# Designing a minibinder against a ribonuclease P protein

How can a small helical protein cover a surface that is both charged and greasy? This site, on the ribonuclease P protein component from the Microgenomates group, mixes lysines and arginines with hydrophobic strand residues. A binder has to bury nonpolar surface without stranding charges away from water or a partner.

Target sequence: MLPRENRLVTKEDFNLVKEKGILLRTPFFLIIYFFRKDNKPSRFGFIVSTRVSKRAVDRNRIKRLLRDSIRILISEFKPGYDILFIAYKNCLSCSKDTLFLEVKENLKTKGLLK

Starting binder, 69 residues: NEEEELKELKEMKMLREIFRVYTADEMKEEGISPDSPEYEDVLRETGEEFADLFGGDNKEKLLAFLLSQ

A model of the two together, with the target as the first chain:
């Protein structure tokens, strides 16, 4: 589980929708990120639609894998970002290692990692 | 007031962009084209889920906006 200061939890936390966030399409998830222009820790949110799977166990596994990926990388993140992951169905068959690499490389390429 | 209304519209436009990109990608991956018989149902179901997640007290207004052109 991520530290509380790194969680996007509610719609009030979604600064992405109050400003123009940047969309980043990947094979496994849609990422929306927004730079808040503050010095507070970056925050992460994860959405897995019932369209991905109607089984809660599947959706919770995907959320857990994404959270674990972020936890591993947490010290490498630049501050001040809100980052939302919305899973595609391809996450159902994705291994833990593949998902981690997708998270790391896409965020690194966009400059969100130190 | 007018500034609050403009801010709400900008927020709804951003949500609609996210919704459209996400839904188009998911439907393409699932092999659902605009000609598919399930297209409108999938669009509405996904829109309802987005409205539930992001709409708060304005779920119905947001849903109508997400499904509009």
């Amino acid at each position: 589980m991520l530290p509380r200061e790194n969680r996007l939890v509610t719609k009030e936390d979604f600064n992405l929708v109050k400003e123009k966030g940047i969309l980043l399409r990947t094979p496994f998830f849609l990422i929306i990120y927004f730079f808040r222009k503050d010095n507070k820790p970056s925050r992460f949110g994860f959405i897995v639609s019932t369209r991905v799977s109607k089984r809660a166990v599947d959706r919770n596994r995907i959320k857990r894998l994404l959270r674990d990926s972020i936890r591993i990388l947490i010290s490498e993140f630049k501050p001040g970002y809100d980052i939302l992951f919305i899973a595609y169905k391809n996450c159902l068959s994705c291994s833990k290692d593949t998902l981690f690499l997708e998270v790391k490389e896409n965020l690194k390429t966009k400059g969100l990692l130190k | 007031n007018e500034e609050e209304e403009l801010k709400e519209l900008k927020e709804m436009k951003m949500l609609r962009e996210i919704f459209r990109v996400y839904t188009a990608d998911e439907m393409k991956e699932e092999g659902i084209s605009p000609d598919s018989p399930e297209y409108e149902d999938v669009l509405r179901e996904t829109g309802e889920e987005f409205a539930d997640l992001f709409g708060g007290d304005n779920k119905e207004k947001l849903l109508a906006f997400l499904l509009s052109q």

All structures and binding outcomes here come from computation, not from experiment. Each round mutates the template, meaning the best design so far, and is judged against it. Residues belong to the binder unless marked as the target's.

## Round 1: M to Q at position 14, F to I at position 50

In the first helix, M14 rests against target V17, K20 and G21. In the second, F50 grazes target I86. The pair is predicted to be strongly deleterious. No reliable binding mode emerges, so the cause stays open.

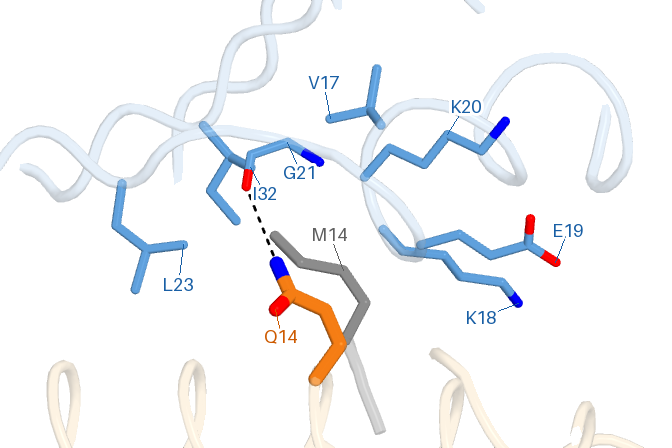
M to Q at position 14 near target V17, K20 and G21, with the old side chain gray, the new orange and the target blue. Only one of the repeated predictions is pictured each time, with dashes for its possible hydrogen bonds; a bond that most other predictions lack is treated as absent in the text.

## Round 2: E to A at position 17, D to Y at position 25, E to D at position 45

E17 skims target L23, D25 pairs with target R25 and hydrogen-bonds to target Y88, and E45 forms a salt bridge with target R51. A strongly deleterious effect is predicted, with no dependable pose. Removing one acid and shortening another may weaken pairing with the arginines.

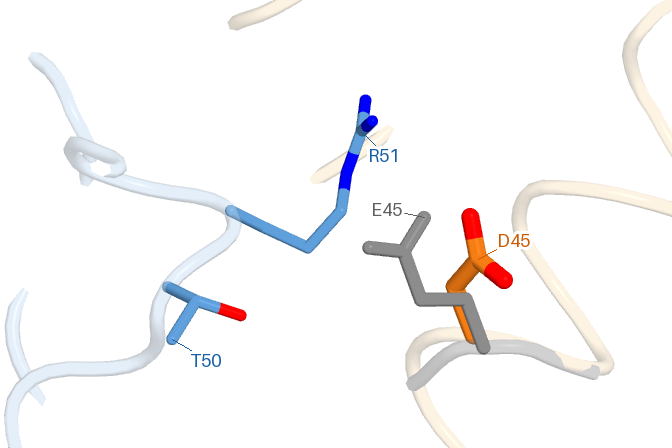
E to D at position 45, overlaid on the template's pose, beside target T50 and R51.

## Round 3: K to R at position 10, E to Q at position 29

K10 has no lasting partner, while E29 leans on target N90. These mutations are predicted to be beneficial and enter the template. R10 forms a salt bridge with target E19, and Q29 hydrogen-bonds to target N90 and the backbone of target P27. Unlike a carboxylate, an amide can donate hydrogen bonds, which may help, though either mutation could be responsible.

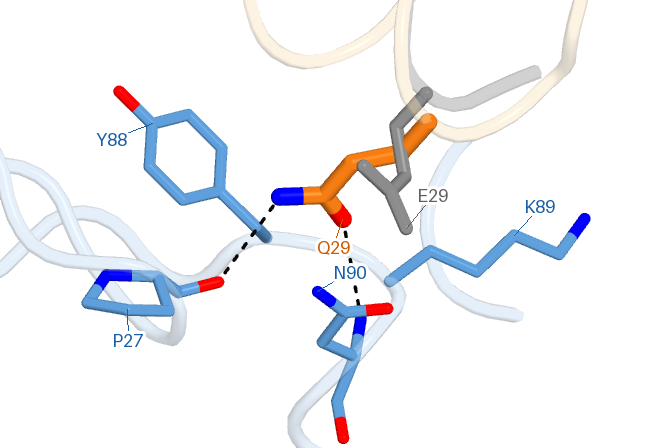
E to Q at position 29 among target P27, Y88, K89 and N90.

## Round 4: K to M at position 7, E to Y at position 45

K7 now touches target E19, and E45 pairs with target R51. The combination is predicted to be severely deleterious. The model cannot place the binder reliably, perhaps because both mutations remove a charge facing its opposite.

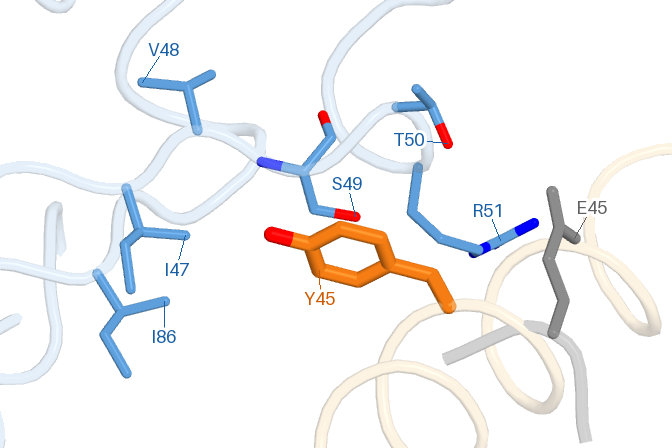
E to Y at position 45, overlaid on the template's pose, near target S49, T50 and R51.

## Round 5: V to D at position 21, E to M at position 26, E to N at position 45

V21 nestles against target L23, R25 and L30. E26 contacts target Y88 and K89, and E45 pairs with target R51. Together the mutations are predicted to be highly deleterious, leaving the pose uncertain. Losing the R51 salt bridge is one possible cause.

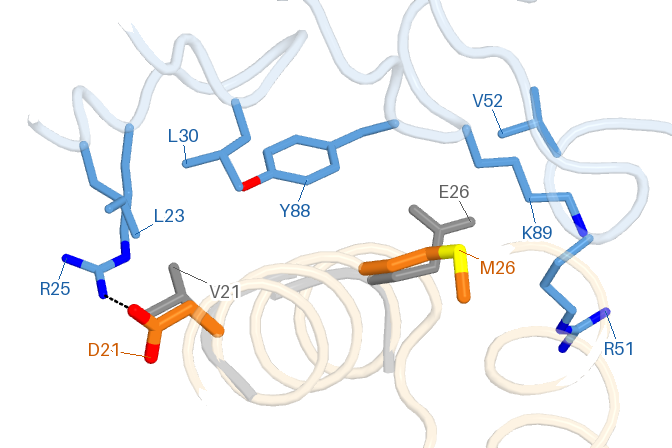
V to D at position 21 and E to M at position 26, with target L23, R25, R51 and Y88.

## Round 6: E to D at position 11, E to F at position 17, V to A at position 21

E11 lies by target K18 and E19, E17 brushes target L23, and V21 covers target L23, R25 and L30. The prediction is strongly deleterious. Without a trustworthy structure, no contact explains why.

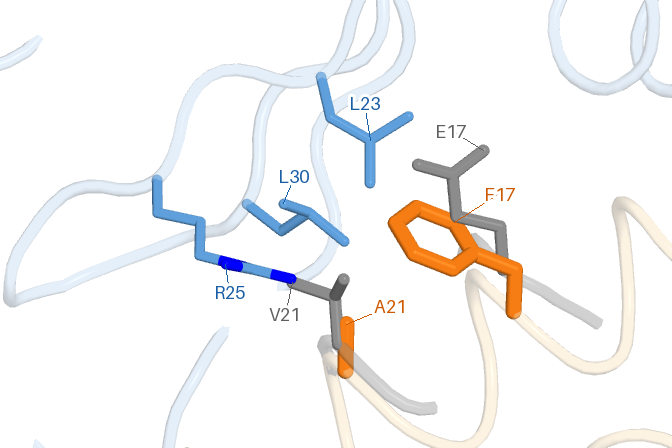
V to A at position 21 and E to F at position 17, facing target L23, R25 and L30.

## Round 7: E to Y at position 45, E to S at position 49, L to W at position 53

Along the second helix, E45 pairs with target R51, E49 hydrogen-bonds to target S49 and T50, and L53 meets target I47. This set is predicted to be markedly deleterious. Y45 hydrogen-bonds to target T50 and W53 reaches target I86, but the salt bridge disappears and the new serine hardly reaches the target. Added bulk apparently cannot replace those polar interactions.

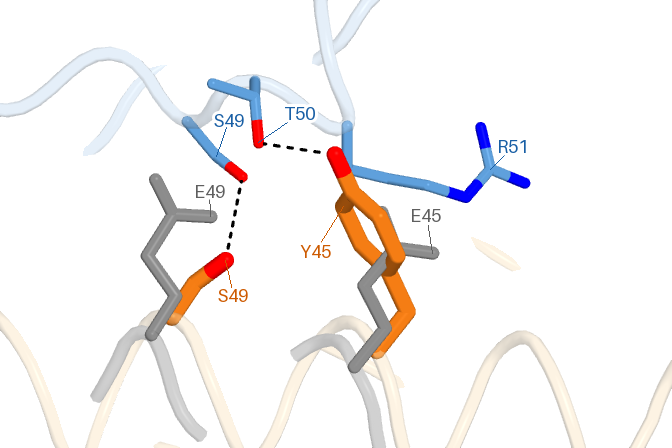
E to Y at position 45 and E to S at position 49, beside target S49, T50 and R51.

## Round 8: L to I at position 15, E to K at position 26, F to Y at position 54

L15 touches target K18, E26 contacts target Y88 and K89, and F54 sits on target I47 and L84. The result is predicted to be strongly deleterious, with no credible pose. A lysine near target K89 could be repelled, and a hydroxyl may suit the nonpolar patch poorly.

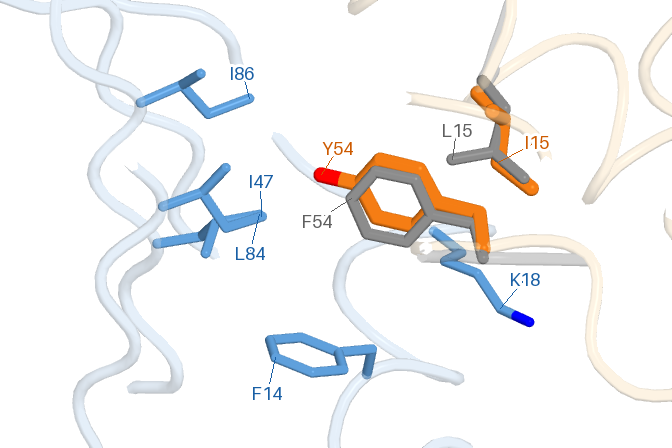
F to Y at position 54 and L to I at position 15, overlaid on the template's pose, near target K18, I47 and L84.

## Round 9: M to L at position 14, V to F at position 21, G to T at position 56

M14 spans target K18, E19, G21 and L23, V21 meets target L23, R25 and L30, and loop residue G56 grazes target K11. A heavily deleterious outcome is predicted. The pose is unresolved, so crowding by the ring at 21 is only a guess.

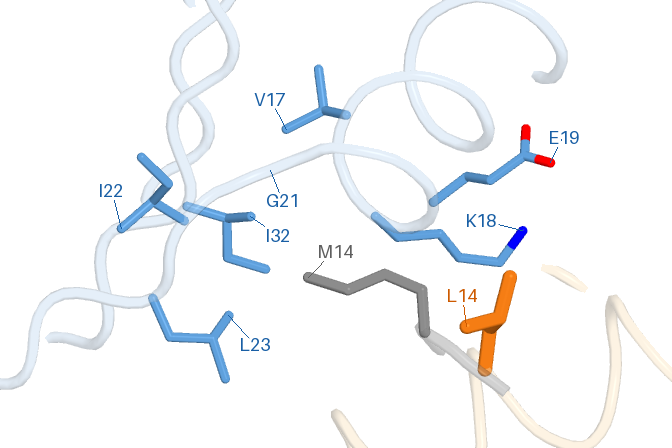
M to L at position 14 near target K18, E19, G21 and L23.

## Round 10: Y to M at position 22, E to A at position 30, E to W at position 45

Y22 lies against target L30, I86 and Y88 and hydrogen-bonds to the backbone of target A87. E30 and E45 both pair with target R51. These mutations are predicted to be severely deleterious. No convincing complex forms, plausibly because the tyrosine anchor and both acids go at once.

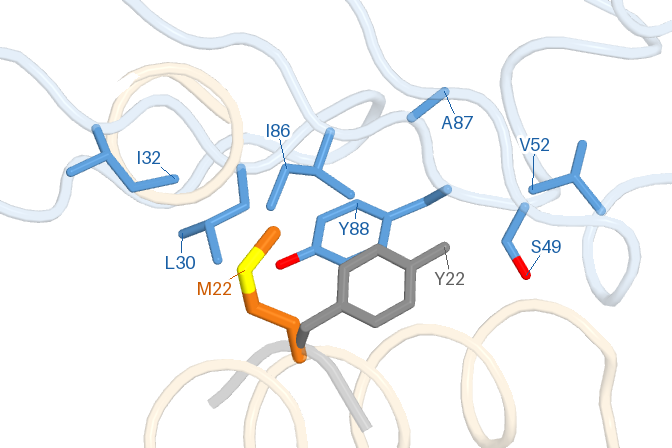
Y to M at position 22, overlaid on the template's pose, among target L30, I86, A87 and Y88.

## Round 11: M to Q at position 14, I to Y at position 32, G to E at position 56

M14 contacts target K18, E19, G21 and L23. In the loops, I32 skims target R51 and G56 skims target K11. The trio is predicted to be strongly deleterious. Q14 hydrogen-bonds to the backbone of target G21, and the loop positions stay marginal. R10 loses its salt bridge to target E19, so an indirect shift may be the cause.

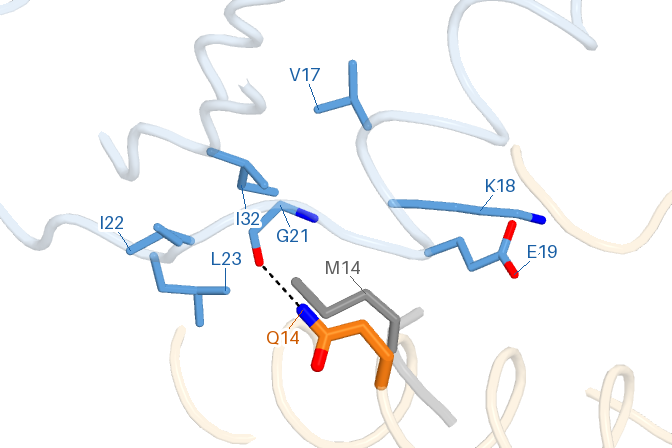
M to Q at position 14 beside target K18, E19 and G21.

## Round 12: E to R at position 17, D to E at position 25, E to M at position 26

E17 brushes target L23, D25 engages target R25 and Y88, and E26 contacts target Y88 and K89. The predicted effect is beneficial, and all three mutations join the template. R17 settles on target L23, E25 on target Y88, and M26 against target R51 and Y88. Better packing may outweigh the lost salt bridge to target R25. The methionine also appeared in round 5, so its companions evidently matter.

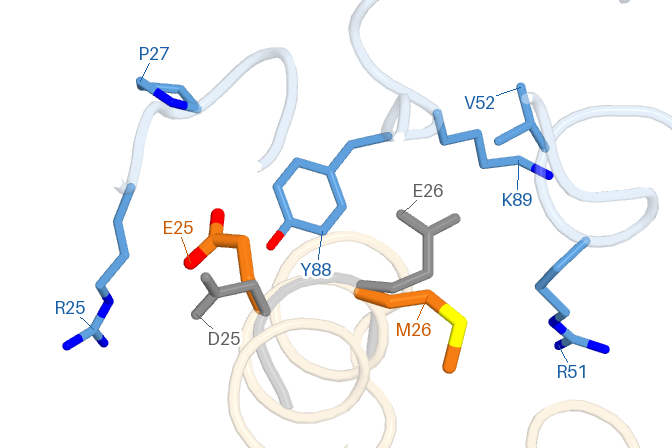
E to M at position 26 and D to E at position 25, with target R25, R51 and Y88.

## Round 13: M to I at position 14, Y to F at position 22, E to M at position 45

M14 lies across target K18, E19, G21 and L23, Y22 hydrogen-bonds to the backbone of target A87, and E45 pairs with target R51. This variant is predicted to be sharply deleterious. I14 shifts toward target V17, F22 keeps most of its packing but lacks the hydrogen bond, and M45 finds no stable partner. The lost polar links are likely contributors.

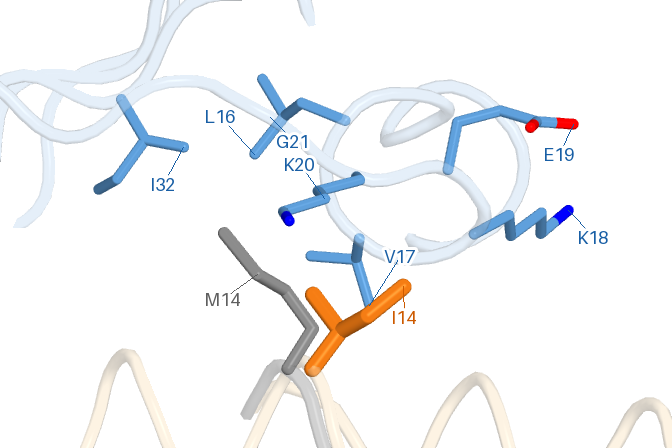
M to I at position 14 near target V17, K18 and E19.

## Round 14: V to D at position 21, E to D at position 49

V21 covers target L23, R25 and L30, while E49 hydrogen-bonds to target S49 and T50. The pair is predicted to be strongly deleterious. D21 gains a salt bridge to target R25 but leaves target L30, and D49 keeps hydrogen bonds only to target T50. These modest changes do not readily explain so large a drop.

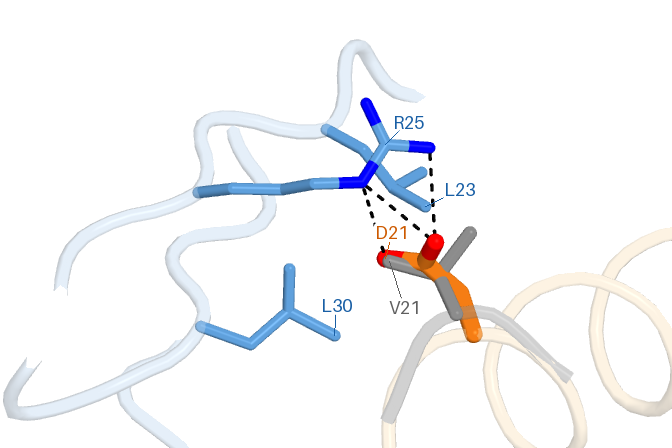
V to D at position 21 facing target L23, R25 and L30.

## Round 15: E to P at position 11, I to D at position 18, L to M at position 53

E11 sits near the like charge of target E19, I18 rests on target L23 and I32, and L53 touches target I47. The prediction is severely deleterious, and the binder's placement is uncertain. Proline may distort the helix, and aspartate would bring charge onto a hydrophobic patch.

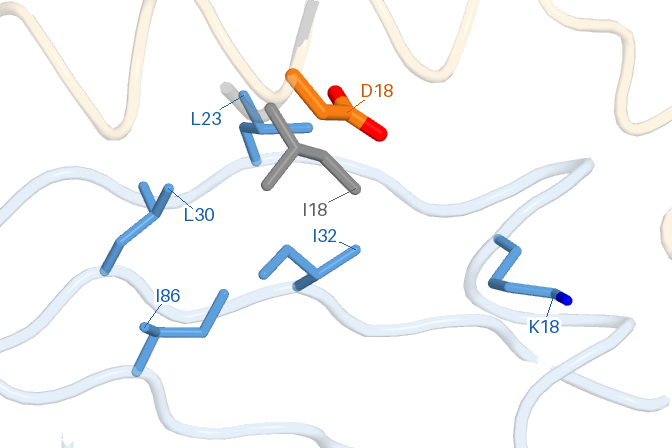
I to D at position 18, overlaid on the template's pose, near target L23, L30 and I32.

## Round 16: L to A at position 15, M to F at position 26, F to M at position 54

L15 touches target K18, M26 meets target R51 and Y88, and F54 covers target I47 and L84. Collectively, the mutations are predicted to be highly deleterious. F26 keeps the same neighbors, but A15 loses contact and M54 trades its hydrophobic partners for target K18. Uncovering that patch is a plausible cost.

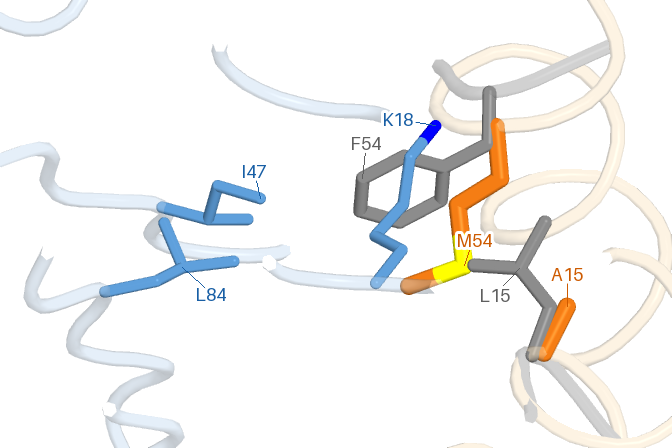
F to M at position 54 and L to A at position 15, with target K18, I47 and L84.

## Round 17: M to G at position 14, V to D at position 21, T to I at position 46

M14 contacts target K18, E19, G21 and L23, V21 meets target L23, R25 and L30, and T46 has no regular partner. The set is predicted to be beneficial and becomes the template. G14 makes little contact, D21 pairs with target R25, and I46 presses on target R51. R17 now hydrogen-bonds to the backbone of target K18 and G21, perhaps using room that methionine vacates. The same aspartate fared poorly in rounds 5 and 14, so its value seems to depend on context.

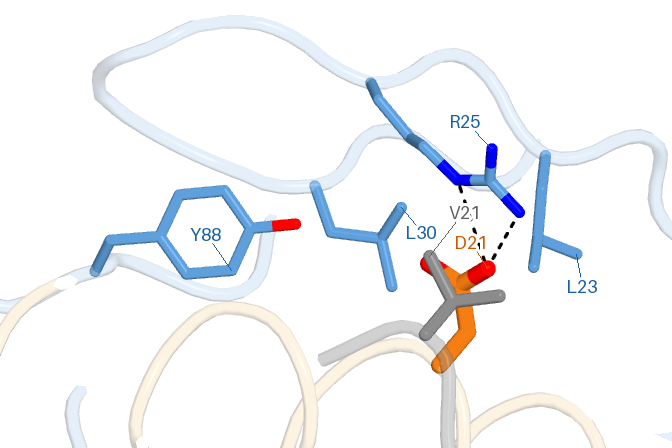
V to D at position 21 beside target L23, R25, L30 and Y88.

## Round 18: I to V at position 32, E to D at position 49, L to I at position 53

I32 grazes target R51, E49 hydrogen-bonds to target S49 and T50, and L53 rests on target I47. These mutations are predicted to be neutral, and the template stands. V32 loses a marginal contact, while D49 and I53 keep their predecessors' partners, which probably explains the tolerance.

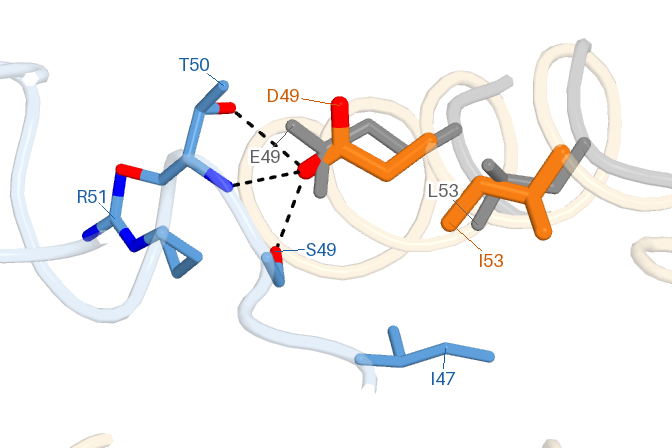
E to D at position 49 and L to I at position 53, with target I47, S49 and T50.

## The resulting design

The best design comes from round 17 and carries the mutations of rounds 3, 12 and 17. Its interface is modelled with confidence and is predicted to be far better than the starting one.

Final sequence: NEEEELKELREMKGLRRIFRDYTAEMMKQEGISPDSPEYEDVLREIGEEFADLFGGDNKEKLLAFLLSQ

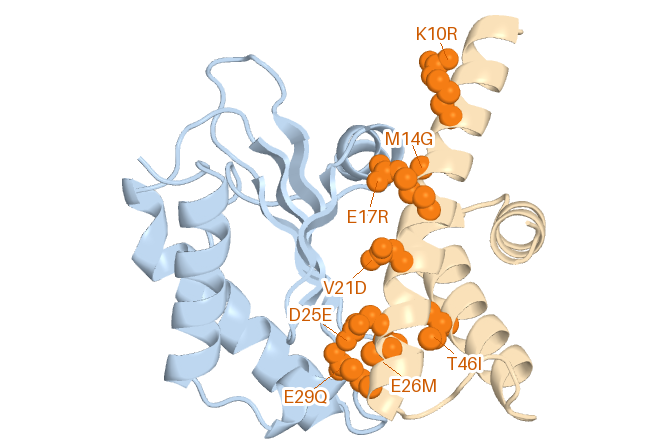
The final complex, with the target pale blue, the binder pale orange and side chains that differ from the start as orange spheres.

## What this target wants

The predictions favor a hydrophobic center: I18 on target I32, F50 on target I86, and F54 with leucine or isoleucine at 53 on target I47. Y22 adds both an aromatic ring and a hydrogen bond to the backbone of target A87.

Around that center, they favor acids at 30 and 45 for target R51, with nonpolar M26 and I46 alongside, and an acid at 49 for target S49 and T50. Q29 supplies an amide for target N90, R10 pairs with target E19, and R17 binds the target's backbone. D21 is favored only in the company of G14 and I46.

The predictions argue against replacing E45, since every variant that does so fares much worse, and against putting charge at 18 or altering Y22 or F54. No mutation is tested alone, so these preferences remain inferences from combinations.